# Mutating a nanobody against a Nocardia Rv0078-like protein

The target is the transcriptional regulator Rv0078-like C-terminal domain-containing protein from Nocardia terpenica.

Target sequence: MLEMVDEQTMRAIVTRASGAGSPWEAAMTGLNAFLDRCLDPVYQQICFLDGPSALGFVQWWEHGEKHVEGVLTAVLASLREDRSIVTADVDVLGTALYGALTAAALTIARSEDQQAARDTMGRTLIELLEGLRPAVPTRRRR

Starting nanobody, numbered sequentially along the chain: QVQLVESGGGLVQAEGSLRLSCLVSGDDFDLYLLGWYRQAPGKQREFVARILMDILKTYADSVRGRFTISKDNSKKTLYLQMGSLQPEDTAVYYCRLYSSRGYWGQGTQVTVSS

A model of the two together, with the target as the first chain:
């Protein structure tokens, strides 16, 4: 059950993001699709409320990471290649963002006002991504 | 621990075709972001193509339209179909698994003669 729900979720996000007109638009589409998915009661219950106790923390963390890591790295690699962001290591950045997305999902699932939590988490995660942008738009060099 | 082994390189005439393979030993092959890089003598290693979930395929501009990336989940094998090969495509081709640990294969030589 957990594997199928995570796989279906990630495939849907990738499909929607693949239709975007730019890497930045793909990242925003993917982030919003994920956060909207975090409001779904079935997804919350299976993946974030029942998952940790069913698997234990380490196995639960690793299970989620293996489904999400490739998606994050693909998006971040495209963002770096078109110079929308500056980062030394896309793979390590993806691991850090997995932690942030996991914290967002848990916070939403446990909130009294889940829509407000989703909106606040969305704004904050977008601010984090904006912090990776170049200070001045980067033009192609040699 | 994941191992990547490339094969299928060789000598081919210009305008010819080759298919490269990369066998991946990891249990989560279906989920991996996988790609191809190449390094010509005296040059830096450069991106060629990557694939996620058969849905998201990305190509370097220099190979778009000539190369096709694909994979076979049942064989845990990544492919690069190279067509319309030119001498400038001569390089060692590397398979990569994108992860925080950064796994690379040892490479397979492709030589395109004029």
């Amino acid at each position: 059950m957990l594997e199928m729900v995570d796989e279906q979720t990630m495939r849907a996000i990738v499909t929607r993001a693949s239709g975007a007109g730019s890497p930045w638009e793909a990242a925003m589409t993917g982030l919003n699709a994920f956060l909207d998915r975090c409001l779904d009661p079935v997804y919350q219950q299976i993946c974030f409320l029942d998952g940790p106790s069913a698997l234990g923390f380490v196995q639960w963390w690793e299970h989620g990471e293996k489904h999400v890591e490739g998606v994050l790295t693909a998006v971040l690699a495209s963002l770096r290649e078109d110079r929308s962001i500056v980062t030394a290591d896309v793979d390590v950045l993806g691991t850090a963002l997995y932690g942030a997305l996991t914290a967002a999902a848990l916070t939403i699932a446990r909130s009294e006002d889940q829509q407000a939590a989703r909106d606040t988490m969305g704004r904050t995660l977008i601010e984090l991504l904006e912090g990776l942008r170049p200070a001045v738009p980067t033009r192609r060099r040699r | 621990q994941v191992q990547l082994v490339e094969s299928g390189g060789g000598l081919v005439q210009a305008e010819g075709s080759l298919r490269l393979s990369c066998l991946v030993s990891g249990d989560d092959f279906d989920l991996y972001l996988l790609g191809w890089y190449r390094q010509a003598p005296g040059k830096q290693r450069e991106f060629v193509a990557r694939i996620l979930m058969d849905i998201l395929k990305t190509y370097a501009d220099s190979v778009r339209g000539r190369f096709t990336i694909s994979k076979d989940n049942s064989k845990k094998t990544l492919y690069l179909q190279m067509g319309s090969l030119q001498p400038e495509d001569t390089a060692v081709y590397y398979c990569r698994l994108y992860s925080s640990r950064g796994y690379w294969g040892q490479g397979t030589q492709v030589t395109v003669s004029s």

All structures and outcomes here are computed predictions, and none has been measured.

## Leu52 to Arg

The nanobody's Leu52, in CDR2, rests against target Gly70 and Val71. What happens when it becomes Arg?

Prediction: Predicted affinity decreases sharply, and no reliable pose emerges. A long, charged side chain probably suits this nonpolar patch poorly.

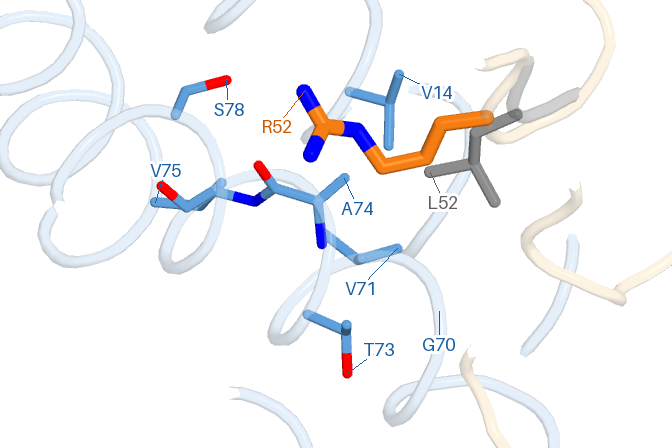
Leu52 to Arg, overlaid on the earlier pose near target Gly70 and Val71, with the old side chain gray, the new one orange and target residues blue. Here and below, any dashes link polar atoms that lie close in one sampled model; the text goes by what most predictions agree on, which may be fewer bonds.

## Ile55 to Ser

In the starting design, Ile55 of CDR2 lies against target Val14. How does Ser fare there?

Prediction: There is a large decrease in predicted affinity, and the model cannot place the nanobody with confidence. Small, polar Ser likely gives up the hydrophobic contact with Val14.

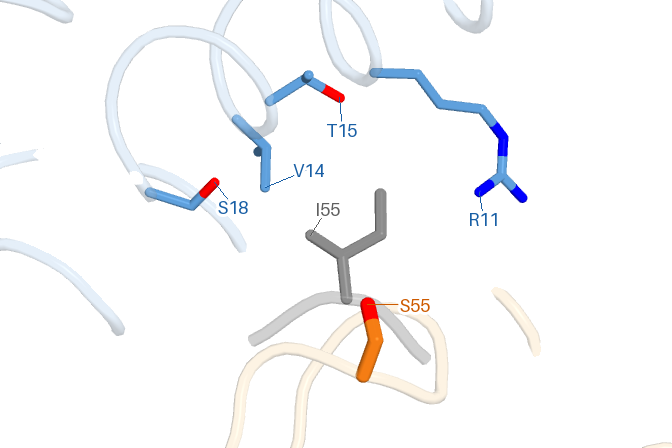
Ile55 to Ser, with target Arg11, Val14, Thr15 and Ser18.

## Thr58 to Asp and Ser100 to Phe

The nanobody's Thr58 (CDR2) has no consistent target contact, and its Ser100 (CDR3) only grazes target Glu69 and Asp91. What do Asp58 and Phe100 do together?

Prediction: Predicted affinity increases, making this the best design so far. Phe100 nestles among target Glu65, Glu69, Leu72, Gly94, Thr95 and Tyr98, with a backbone hydrogen bond to Glu69, while Asp58 just brushes target Ser78. The nanobody's Leu33 shifts from target Thr73 and Ala74 to Gly70 and Val71, and its Tyr37 gains a hydrogen bond to target Glu81. Burying the ring is a plausible benefit, but this design cannot separate the mutations.

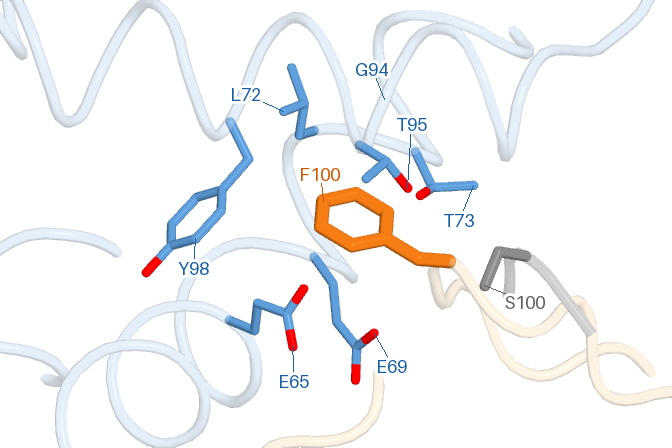
Ser100 to Phe, with target Glu65, Glu69, Leu72, Gly94, Thr95 and Tyr98.

## Leu33 to Ile

In the best design so far, Leu33 of CDR1 contacts target Gly70 and Val71. What follows from swapping it for its isomer, Ile?

Prediction: Predicted affinity decreases greatly, and the nanobody adopts a different pose. Ile33 retains only Val71. Shape may matter here, although the contacts do not explain the shift.

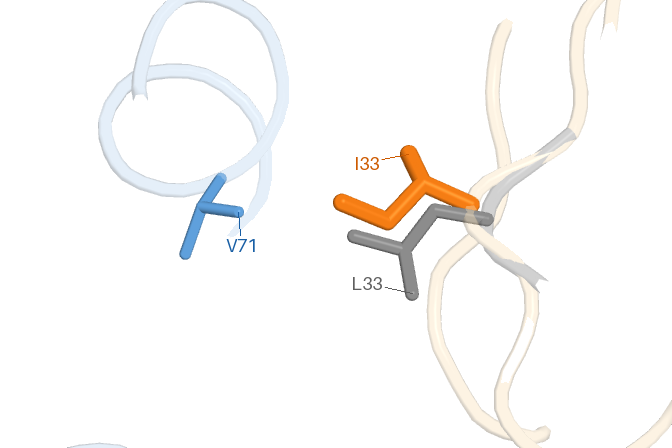
Leu33 to Ile beside target Val71, with the old nanobody overlaid on the new pose.

## Phe100 to Leu

The nanobody's Phe100 sits in the pocket lined by target Glu65, Glu69, Leu72, Gly94, Thr95 and Tyr98. How does aliphatic Leu compare?

Prediction: A steep decrease in predicted affinity follows. Leu100 contacts target Asp91 and Val92 instead, and the nanobody's Tyr37 loses its hydrogen bond to target Glu81. Hydrophobicity alone seems insufficient without the flat ring.

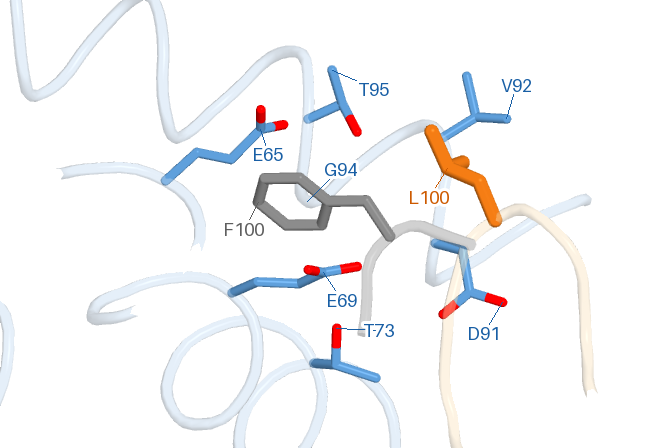
Phe100 to Leu, with target Glu65, Glu69, Asp91 and Val92.

## Phe100 to Ala

The nanobody's Phe100 both occupies that pocket and hydrogen-bonds to target Glu69 through the backbone. What if it is trimmed to Ala?

Prediction: Predicted affinity decreases substantially. Ala100 only skims target Glu69 and Asp91, as Ser did. A methyl group presumably leaves the pocket unfilled, and since Asp58 is still present, the result supports the importance of the ring.

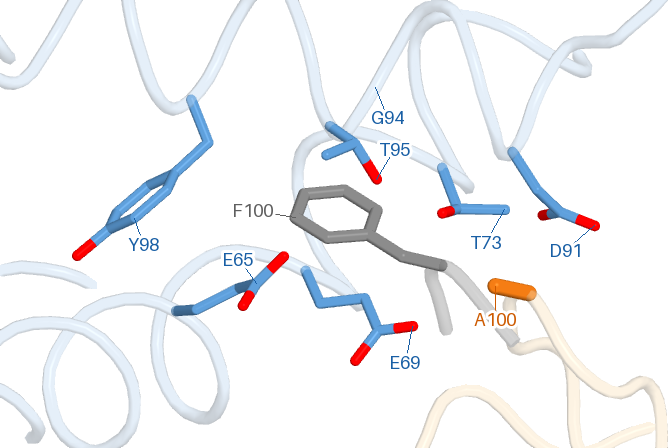
Phe100 to Ala, with target Glu65, Glu69, Asp91 and Tyr98.

## Phe100 to Tyr

The ring of the nanobody's Phe100 reaches target Leu72 and Tyr98. What is the effect of adding a hydroxyl to make Tyr?

Prediction: The decrease in predicted affinity is large. Tyr100 keeps the backbone hydrogen bond to target Glu69 but leans on Asp91 in place of the pocket. The extra length and polarity may disturb a close fit.

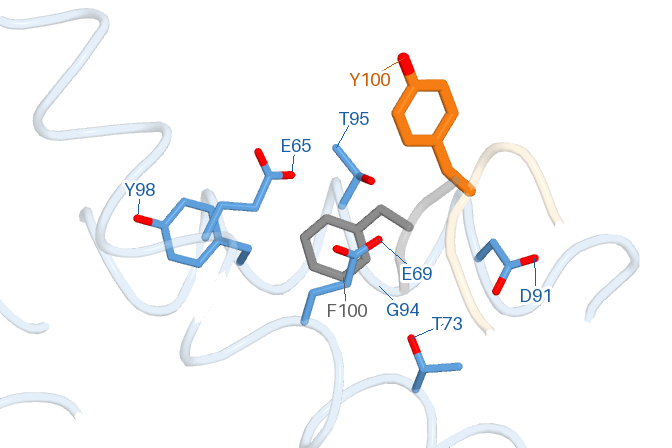
Phe100 to Tyr, with target Glu69, Asp91, Gly94 and Tyr98.

## Leu31 to Arg

In the design carrying Asp58 and Phe100, Leu31 of CDR1 touches target Glu7, Lys66 and His67. How does Arg do in its place?

Prediction: Predicted affinity increases, and Arg31 joins the best design so far. It lies along target Lys66 and hydrogen-bonds to that residue's backbone, while the nanobody's Asp28 stops resting on Lys66. The new bond may outweigh the cost of bringing positive charges together.

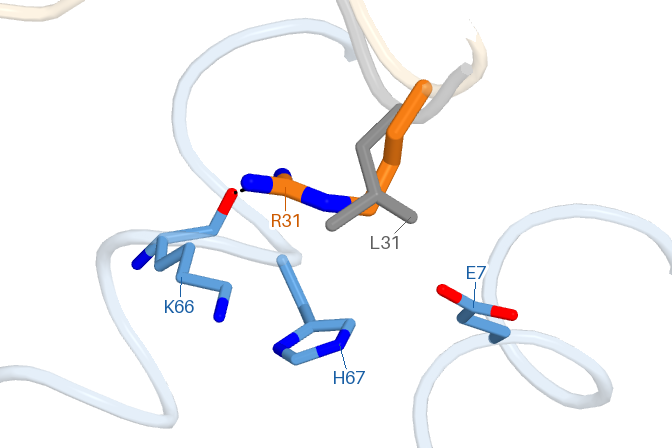
Leu31 to Arg, with target Glu7, Lys66 and His67.

## Met53 to Leu and Phe100 to Arg

Met53 of CDR2 covers target Met10, Arg11 and Val14, while the nanobody's Phe100 sits beside target Glu65 and Glu69. What results from pairing Leu53 with Arg100?

Prediction: This design brings a large decrease in predicted affinity. Leu53 keeps the contacts of Met, whereas Arg100 trades the pocket contacts for a salt bridge with target Glu65. The lost packing is the likelier cause, though neither mutation is tested alone.

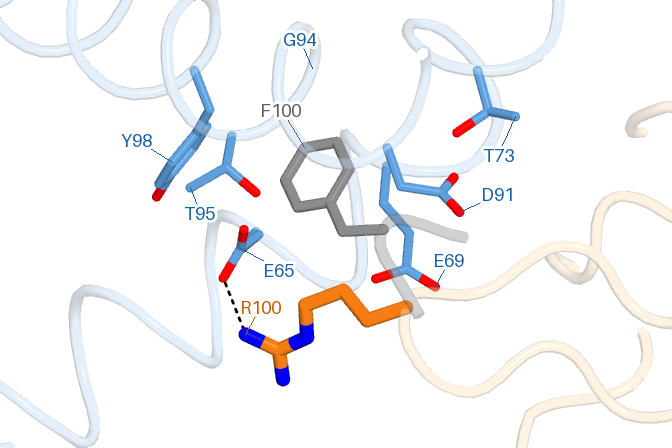
Phe100 to Arg, with target Glu65, Glu69 and Asp91.

## Leu52 to Glu and Phe100 to Tyr

The nanobody's Leu52 now only brushes target Val14 and Ala74, and its Phe100 still fills the pocket. How do Glu52 and Tyr100 fare together?

Prediction: Predicted affinity decreases by a wide margin. Glu52 makes the same faint contacts. Tyr100 hydrogen-bonds to the backbone of target Gly94 and retains much of the pocket, but misses Leu72 and Tyr98. Salt bridges from the nanobody's Asp54 and Arg96 to target Arg11 and Asp91, respectively, disappear. Either mutation could contribute.

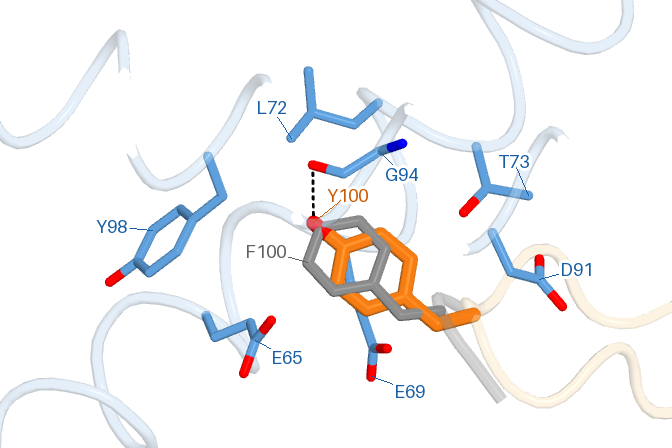
Phe100 to Tyr, with target Glu65, Glu69, Leu72, Gly94 and Tyr98.

## Ile55 to Val

In the best design so far, the nanobody's Ile55 presses on target Arg11 and Val14. What happens with Val, one carbon smaller?

Prediction: Predicted affinity decreases. Val55 holds no lasting contact with the target, suggesting that this position needs reach as well as nonpolar character.

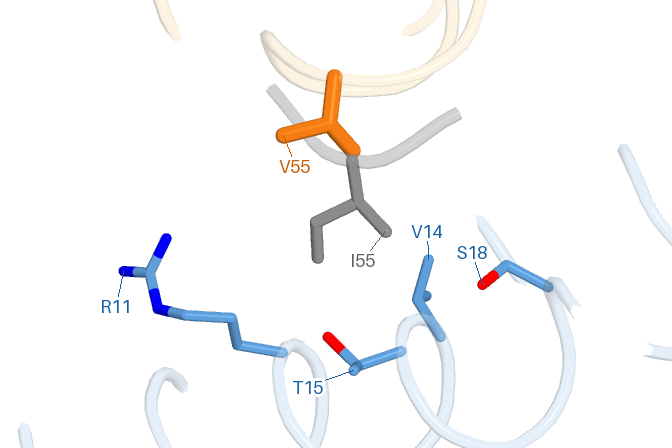
Ile55 to Val, with target Arg11, Val14, Thr15 and Ser18.

## Phe100 to Tyr alongside Arg31

The nanobody's Phe100 still spans the pocket from target Glu65 to Tyr98. How does Tyr100 behave as the only mutation to the design carrying Arg31?

Prediction: Again predicted affinity decreases sharply, this time with no dependable pose. The hydroxyl appears poorly tolerated with either Leu or Arg at nanobody position 31.

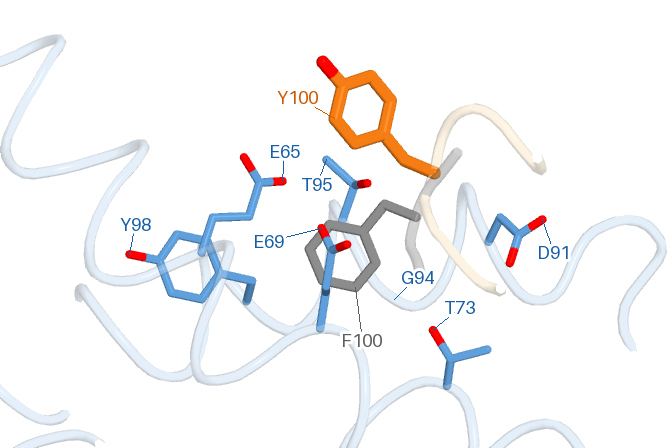
Phe100 to Tyr, with target Glu65, Glu69, Gly94 and Tyr98.

## Leu33 to Val

The nanobody's Leu33 continues to rest on target Gly70 and Val71. What does the shorter Val do?

Prediction: An increase in predicted affinity makes this the best design so far. Val33 keeps both contacts. The nanobody's Arg31 gains contact with target His67, and its Leu52 takes over from Met53 against target Val14, though its Asp54 loses the salt bridge to target Arg11. A smaller side chain may let the neighboring loops settle against the helices.

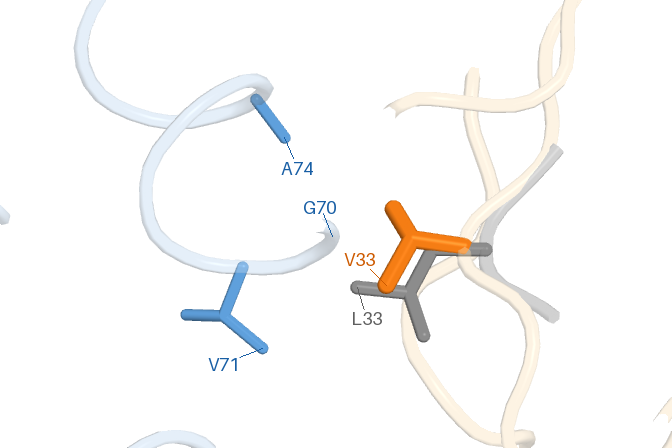
Leu33 to Val, with target Gly70, Val71 and Ala74.

## Tyr98 to Ile and Phe100 to His

In CDR3, the nanobody's Tyr98 lies across target Gly70, Thr73 and Ala74, and its Phe100 occupies the pocket. What comes of introducing Ile98 and His100?

Prediction: Predicted affinity decreases heavily. Ile98 keeps only target Thr73. His100 contacts target Glu65 and Asp91 and hydrogen-bonds to Glu69, but gives up the rest of the pocket. Both probably cover less surface, and their effects cannot be separated.

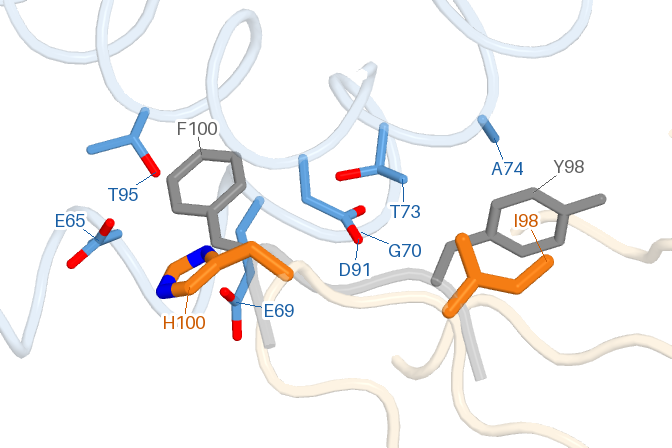
Tyr98 to Ile and Phe100 to His, with target Glu65, Glu69, Thr73 and Asp91.

## Val33 to Leu and Ser99 to Thr

The nanobody's Val33 contacts target Gly70 and Val71, and Ser99 of CDR3 touches target Glu69. What if Leu33 returns together with Thr99?

Prediction: The pair produces a large decrease in predicted affinity. Thr99 still touches target Glu69, but Leu33 retains only Gly70. The nanobody's Arg31 loses its hydrogen bond to target Lys66, and its Leu56 leaves target Ser18. Undoing Val33 likely explains part of the loss, while the share due to Thr99 is unknown.

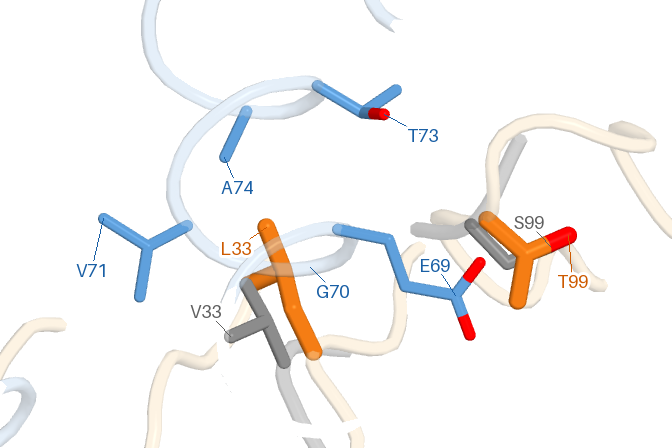
Val33 to Leu and Ser99 to Thr, with target Glu69, Gly70 and Val71.

## The resulting design

The best design overall carries Leu31 to Arg, Leu33 to Val, Thr58 to Asp and Ser100 to Phe. Its predicted affinity is far higher than at the start, and its interface is modelled with confidence.

Final sequence: QVQLVESGGGLVQAEGSLRLSCLVSGDDFDRYVLGWYRQAPGKQREFVARILMDILKDYADSVRGRFTISKDNSKKTLYLQMGSLQPEDTAVYYCRLYSFRGYWGQGTQVTVSS

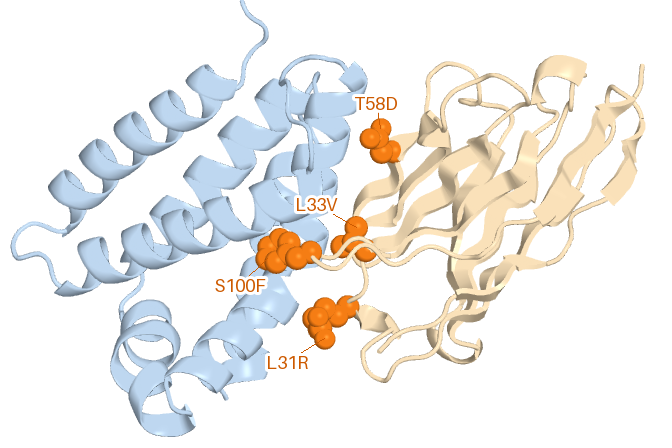
The whole final complex, with the target pale blue, the nanobody pale orange and the mutated side chains as orange spheres.

## What this target wants from a binder

The predictions favor Phe at nanobody position 100, filling the pocket formed by target Glu65, Glu69, Leu72, Gly94, Thr95 and Tyr98. Leu, Ala and Tyr each lower predicted affinity, as do Arg and His in paired mutations.

In CDR1, they favor Arg31, hydrogen-bonded to the backbone of target Lys66, and compact Val33 against target Gly70 and Val71. In CDR2, they favor nonpolar Leu52 and Ile55 around target Val14.

The modelled interface also uses nanobody Met53 on target Met10 and Arg11, and nanobody Tyr98 across target Gly70, Thr73 and Ala74. Nanobody Arg50 and Tyr37 engage target Glu81, and nanobody Arg96 pairs with target Asp91. These residues are not tested individually, and neither is Asp58.

The predictions argue against Ile at nanobody position 33, a charge at 52, a shorter side chain at 55, and trading the packing of Phe100 for a hydrogen bond or salt bridge.